Editing a nanobody against a Terrisporobacter molybdopterin oxidoreductase

An asparagine sits on a loop just past the end of a helix, with several serines nearby. This polar spot belongs to the target, a molybdopterin oxidoreductase from Terrisporobacter, and the starting nanobody meets it with its CDR1 and CDR2 loops.

The target sequence, possibly a single domain of the protein: MKKIFTCIICPNGCEVEVELKNNIIDNIEGATCKKGKEYVIQEISNPQRNIATSVKVLNGDLDIVSVRLNKSISKSMIFDVMKEIKTLEVKAPVKIGDIIKSNILNLDVDVIATKNIDSI

The starting nanobody: EVQLVESGGGLVQAGGSLRLFCAASGFIFRGYSMAWLRQAPGKRREWVALIGDNGITAYADSVKDRFTISRDNAKNTVSLQMNSLKPEDTAIYFCAREHGTSADLWGQGTQVTVSS

Co-folded model of the target and the binder:
Amino acid sequence: MKKIFTCIICPNGCEVEVELKNNIIDNIEGATCKKGKEYVIQEISNPQRNIATSVKVLNGDLDIVSVRLNKSISKSMIFDVMKEIKTLEVKAPVKIGDIIKSNILNLDVDVIATKNIDSI
Amino acid sequence: EVQLVESGGGLVQAGGSLRLFCAASGFIFRGYSMAWLRQAPGKRREWVALIGDNGITAYADSVKDRFTISRDNAKNTVSLQMNSLKPEDTAIYFCAREHGTSADLWGQGTQVTVSS
């Protein structure tokens, strides 16, 4: 089975072809640098994504605060993490950098506020 | 507490086999790629094998067809079956948790010594 990727690591935008044999990465062609090869291996074996979303704020001058994860997570965990984040509420005040939830779903990843929210 | 603990190292004659084990704790194991790396005396640490959270694997050319990486998500373990061992396989073997394209957690390592 062959898959084609466009490498986003550098301006060249190399098209990288990967051959899989029995779930083993057998061949990688088209990469012009080592970082492009590493990126493609990661995208095949454990695609990583970051999340930016919002959390409900109680007693704030705004009803929601923007949040992000401090690290990427596996694509396979996105649904579970989003479901958990949607259950969160935080009381104002909220400051940029506040940890809204530590170690979400035991992933060694924190949910962090990206906006200040003053209390009423 | 987040940790990785390797075992299964030892002394073996060339042509022999060993199976290494790595026990993970303190994090959701099934969400991470795991790797084995090794460091021979006087050499830089090098990647040996990787297994993604989806079971897709990759190997260094020097161990391809001789080593097999596997994982058991129910037991939170990674293993490395090493066959047809050569003296140049002598090294400390480390289990690693991958985040993105690099390791962010390592075990203390287990010594593998292959005598000629």

Every structure and binding effect here is a computed best guess, and none is measured. Residues are numbered sequentially along each chain, not by an antibody scheme, which makes the target's asparagine N46. Each step edits the best nanobody so far, called the parent.

Step 1 makes G100L and S102R in CDR3. G100 only grazes the target's Q42 and Q48, and S102 has no lasting contact. With both edits, predicted binding comes out about equal to the parent's. L100 rests against target Q48, R102 finds no partner, and the binder's H99 loses its packing with target K71. The gain and loss may cancel, and the parent stays.

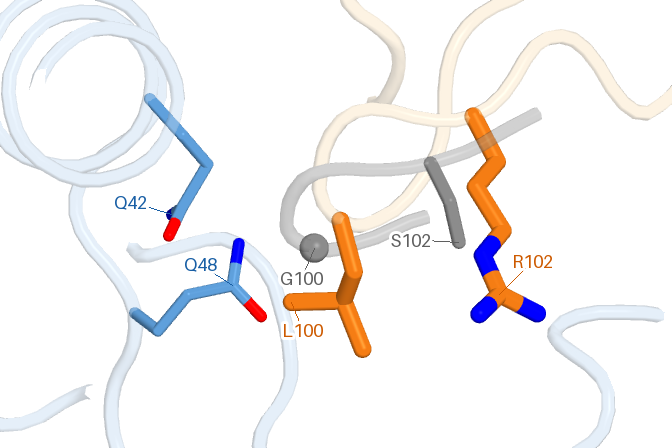
G100L and S102R near target Q42 and Q48, with old side chains in gray, new ones in orange and target residues in blue. The close-ups each come from a single predicted structure, whose polar contacts are dashed; a bond that most other predictions lack is treated as absent in the text.

Step 2 makes R97H in CDR3. R97 forms a salt bridge with target D108 but also lies near the like-charged target K71. For this variant, the interface is predicted to bind worse. H97 makes no steady contact, and the binder also loses contacts with target N46, K71 and E38. Histidine is shorter and mostly neutral, so the salt bridge probably outweighs any repulsion. R97 stays.

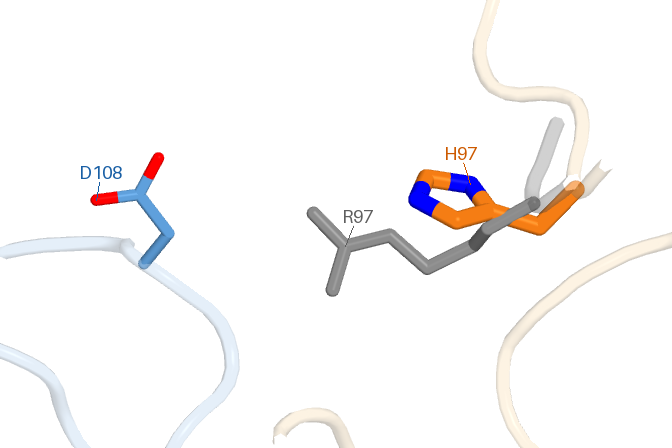
R97H shown with target D108.

Step 3 makes G100L alone, replacing the glycine that brushes target Q42 and Q48. The modeled complex suggests essentially unchanged binding. The leucine again meets Q48, and binder H99 gains a hydrogen bond to that residue, while binder T101 loses its packing with Q42. This looks like an even exchange, and the edit is not kept.

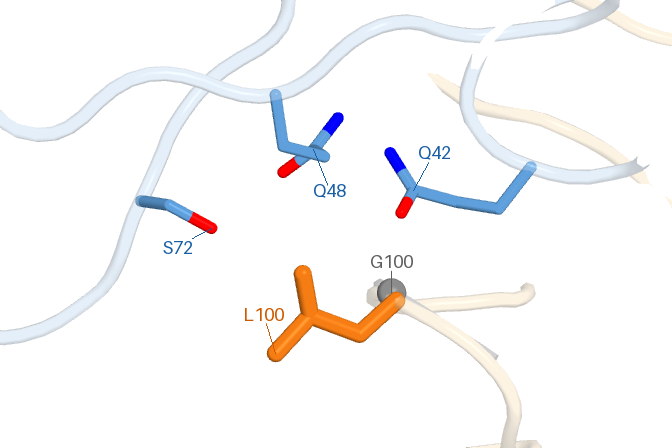
G100L with target Q42, Q48 and S72.

Step 4 makes D53K and Y59D in CDR2. D53 hydrogen bonds to target N46, S74 and S76 and pairs backbones with target S45, while Y59 leans on target I24. With these edits, predicted binding comes out far weaker, and both are dropped. The variant cannot be placed reliably, so there are no new contacts to read. Reversing a charge within a polar network could be costly, as could putting a carboxylate beside isoleucine.

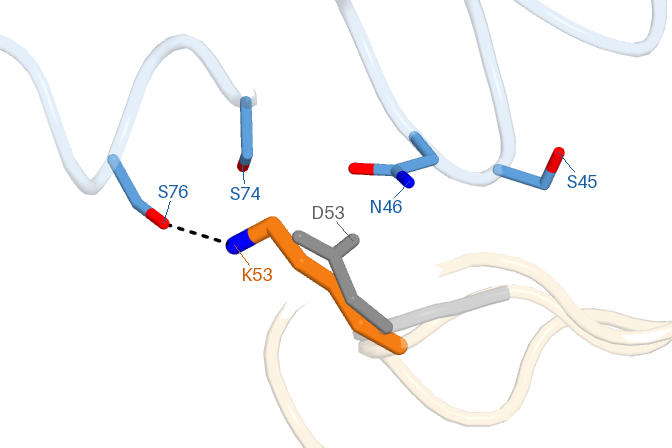
D53K with target S45, N46, S74 and S76.

Step 5 makes Y32F in CDR1 and D53N in CDR2. Y32 hydrogen bonds to the backbone of target L107, and D53 holds the network around target N46. This variant is predicted to bind better and becomes the parent. F32 packs against L107, and N53 preserves the network without a charge. Binder S33 gains a hydrogen bond to N46, and binder N54 to the backbone of target S45. Meanwhile, binder I28 loses its packing with L107, and binder K64 its salt bridge with target D26. Nonpolar packing or a better polar fit could explain the gain, but neither edit can take sole credit.

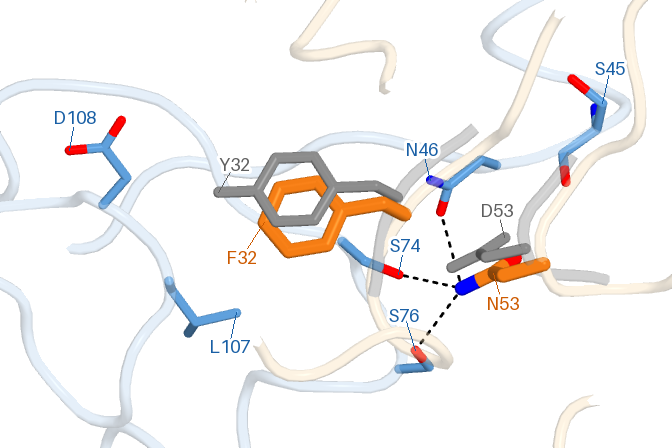
D53N and Y32F with target S45, N46, S74, S76, L107 and D108.

Step 6 makes G31A in CDR1, where the glycine lightly touches target N46, S74 and M77. The modeled complex suggests tighter binding, and the edit is carried forward. A31 lays its methyl group against M77 and hydrogen bonds to N46 through its backbone, while binder I28 regains target L107. Alanine probably fills a small gap, and it may also steady the loop by being less flexible than glycine.

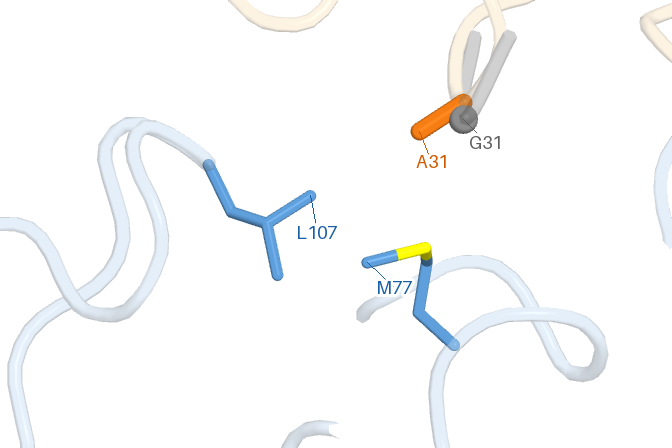
G31A with target M77 and L107.

Step 7 makes S33R in CDR1 and N53K in CDR2. Both old residues hydrogen bond to target N46, and N53 also bonds to target S74 and S76. With this pair, predicted binding comes out far weaker, so the parent stands. R33 bonds to target S45 instead. K53 keeps its backbone pairing and its packing against N46 but loses the side-chain hydrogen bonds. Long, positive side chains seem poorly matched to such close polar partners.

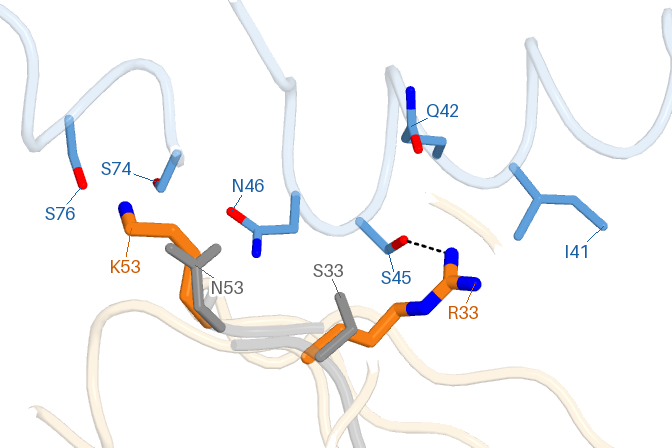
N53K and S33R with target I41, Q42, S45, N46, S74 and S76.

Step 8 makes A31S in CDR1 and T101N in CDR3. A31 contacts target M77 and N46, and T101 lies against target E38 and Q42. For this variant, the interface is expected to bind worse, and neither edit is kept. S31 retains the backbone bond to N46 but no longer packs against M77, and neither does binder I28. N101 only skims the target helix. Lost packing at either site could be responsible.

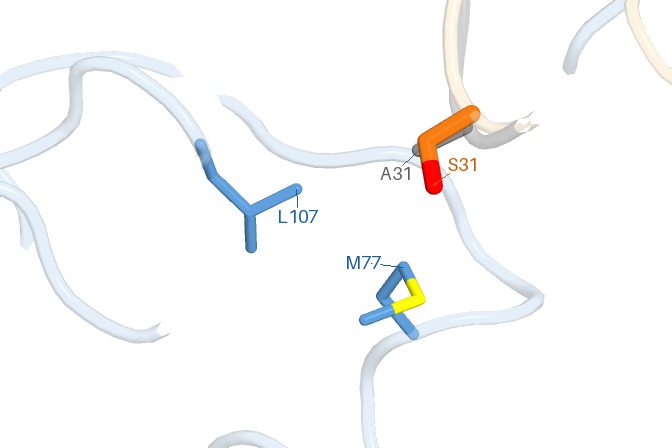
A31S with target M77 and L107.

Step 9 makes F27L and S33P in CDR1. F27 grazes target N106, and S33 hydrogen bonds to target N46. The modeled complex suggests much looser binding, and the pair is discarded. L27 has no steady contact, and P33 touches N46 without a hydrogen bond. Binder I28 and N53 also lose their bonds to target N106 and S76, respectively. Such scattered losses suggest a shifted loop, perhaps from the rigid proline or from removing the aromatic ring.

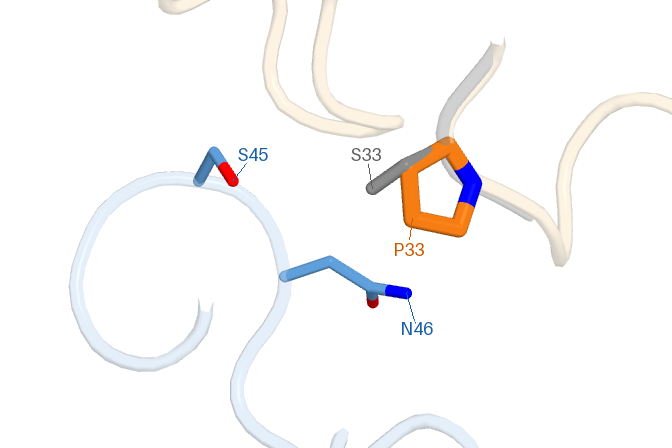
S33P with target S45 and N46.

Step 10 makes T57I in CDR2 and T101L in CDR3. T57 pairs backbones with target N23 and I25, and T101 rests on target E38 and Q42. With these edits, computed binding comes out level with the parent, which is retained. I57 keeps the pairing and adds packing against target I24. L101 trades E38 for target Y39 and adds a backbone hydrogen bond to Q42. More contact does not always bring a predicted gain.

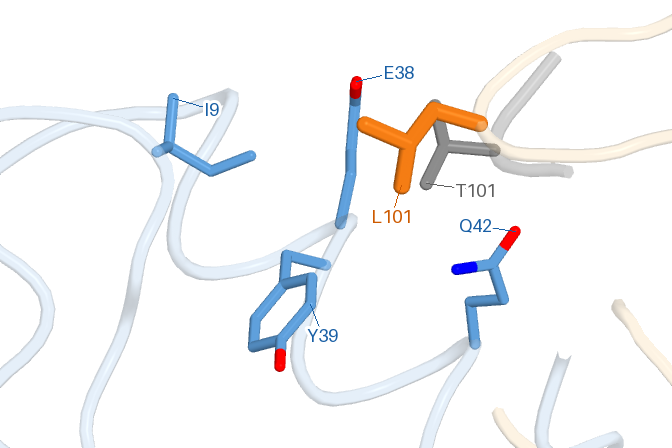
T101L with target I9, E38, Y39 and Q42.

Step 11 makes R30P and S33D in CDR1. R30 is in marginal contact with target M77 and D80, and S33 bonds to target N46. This variant is predicted to bind far worse and is set aside. P30 has no steady contact. D33 hydrogen bonds to target S45 and N46, yet binder N53 loses target S76 and binder I56 loses S45. Burying a charge may cost more than the new bond repays, or proline may distort the loop.

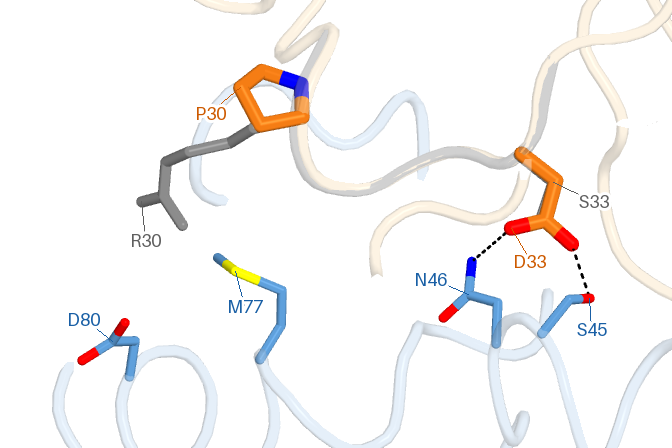
S33D and R30P with target S45, N46, M77 and D80.

Step 12 makes N53F, replacing the CDR2 side chain bonded to target N46, S74 and S76. The modeled complex suggests that this greatly loosens binding, so N53 stays. F53 keeps the backbone pairing and packs against target S45, N46 and S76, but its ring cannot supply the old hydrogen bonds. As a lone edit, this is good evidence that bulk cannot replace polar bonding here.

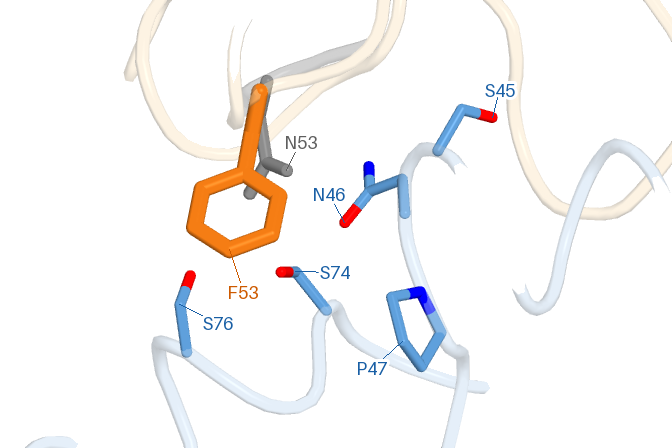
N53F with target S45, N46, P47, S74 and S76.

Step 13 makes I28T in CDR1. I28 packs against target M77 and L107 and pairs backbones with target N106. With I28T, predicted binding comes out stronger, giving a new parent. T28 keeps N106 and L107, gives up packing against M77, and hydrogen bonds to the backbone of target L105. Threonine is branched like isoleucine, and its hydroxyl likely satisfies a backbone group that a hydrocarbon cannot.

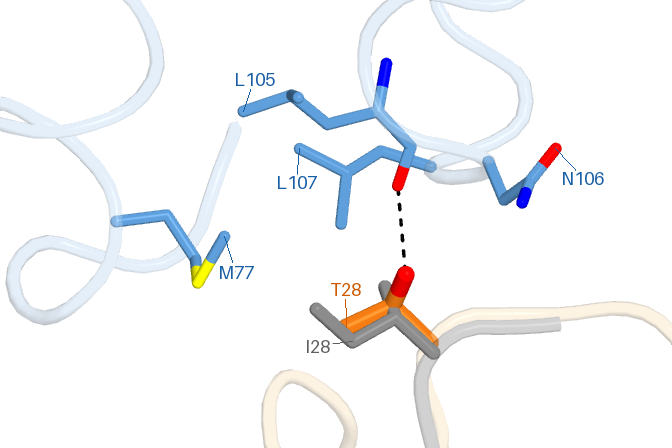
I28T with target M77, L105, N106 and L107.

Step 14 makes H99Y and G100L in CDR3. H99 lies against target K71 and bonds to the backbone of target S72, while G100 brushes target Q42 and Q48. For this variant, the interface is predicted to bind about as well, and the parent stays. Y99 keeps the histidine's contacts and adds a bond to S72. L100 meets Q48 as binder T101 loses Q42, so the changes may offset each other.

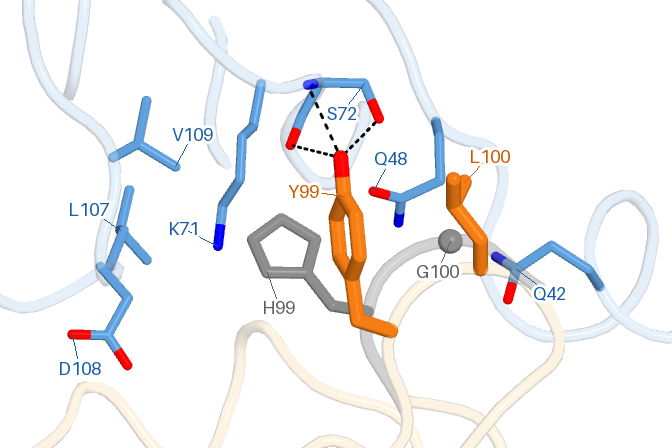
H99Y and G100L with target residues including Q42, Q48, K71 and S72.

Step 15 makes S33Y in CDR1 and L50S in CDR2. S33 bonds to target N46, and L50 sits against target I41. The modeled complex suggests far looser binding, and neither edit is kept. Y33 presses on target S45 and N46 without the hydrogen bond, and S50 no longer reaches I41. Crowding at one position, lost hydrophobic contact at the other, or both could explain the drop.

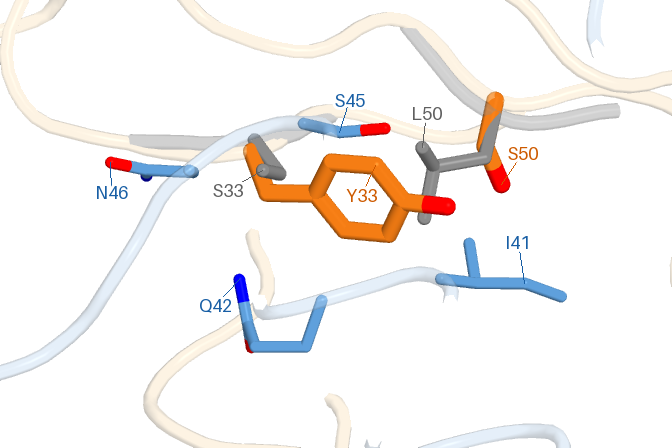
S33Y and L50S with target I41, Q42, S45 and N46.

Step 16 makes T57I alone, at the CDR2 residue whose backbone pairs with target N23 and I25. With this edit, predicted binding comes out about equal, and T57 stays. The pairing survives, I57 meets target I24 and binder I56 gains target L20, while binder L50 loses target I41. Position 57 probably contributes mainly through its backbone, which both residues share.

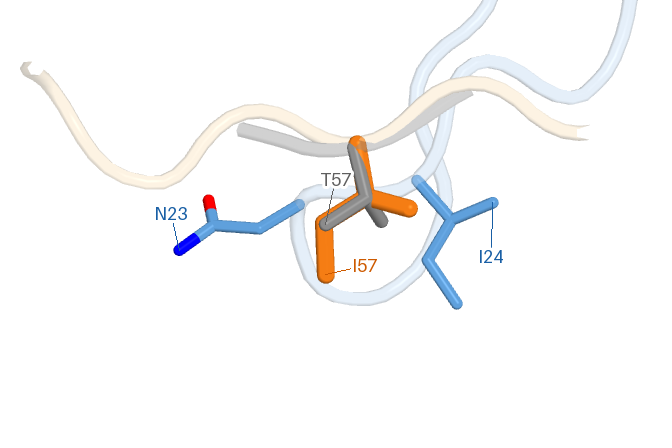
T57I with target N23 and I24.

Step 17 makes G100L and S102R again, now on the current parent. G100 still grazes target Q42 and Q48, and S102 has no steady partner. This variant is expected to bind much like the parent and is not adopted. L100 packs against both glutamines and bonds to Q42 through its backbone, and R102 forms a salt bridge with target E38. However, binder L50 loses target I41 and binder D104 approaches the like-charged target D108, which may cancel those gains.

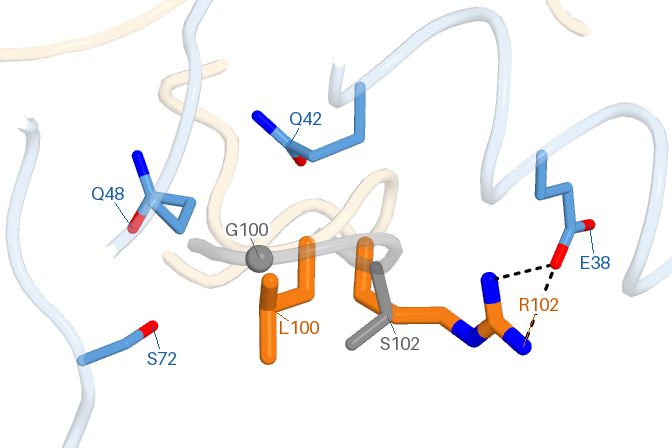
G100L and S102R with target E38, Q42, Q48 and S72.

The best design overall comes from step 13. It carries I28T, G31A, Y32F and D53N, has a confidently modeled interface, and is predicted to bind far better than the start.

Its sequence: EVQLVESGGGLVQAGGSLRLFCAASGFTFRAFSMAWLRQAPGKRREWVALIGNNGITAYADSVKDRFTISRDNAKNTVSLQMNSLKPEDTAIYFCAREHGTSADLWGQGTQVTVSS

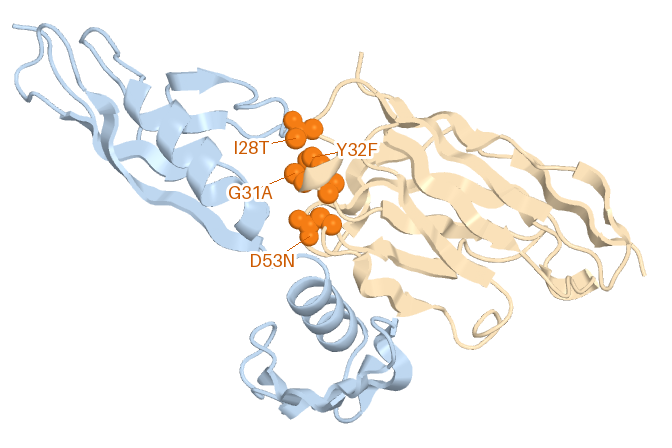
The whole final complex, with the target in pale blue, the binder in pale orange and side chains that differ from the start as orange spheres.

Against this target, the predictions favor compact polar side chains around its N46. Asparagine at binder position 53 bonds to target N46, S74 and S76, as aspartate also can, and serine at 33 bonds to N46 as well. Toward target M77 and L105 to L107, they favor alanine at binder position 31 for close packing and threonine at 28 for a bond to the backbone. Phenylalanine at 32 fits there too, although its effect is never separated from D53N.

The predictions also favor keeping the binder's R97 opposite target D108, and the best model retains the packing of binder positions 56, 58 and 59 along target N23 to I25. Larger side chains at binder positions 57 and 99 to 102 can be tolerated but bring no predicted gain. The changes to avoid are phenylalanine at 53 and histidine at 97 and, on the weaker evidence of paired edits, lysine at 53, bulk, charge or proline at 33, and polar replacements for the packing residues at 31, 50, 59 and 101.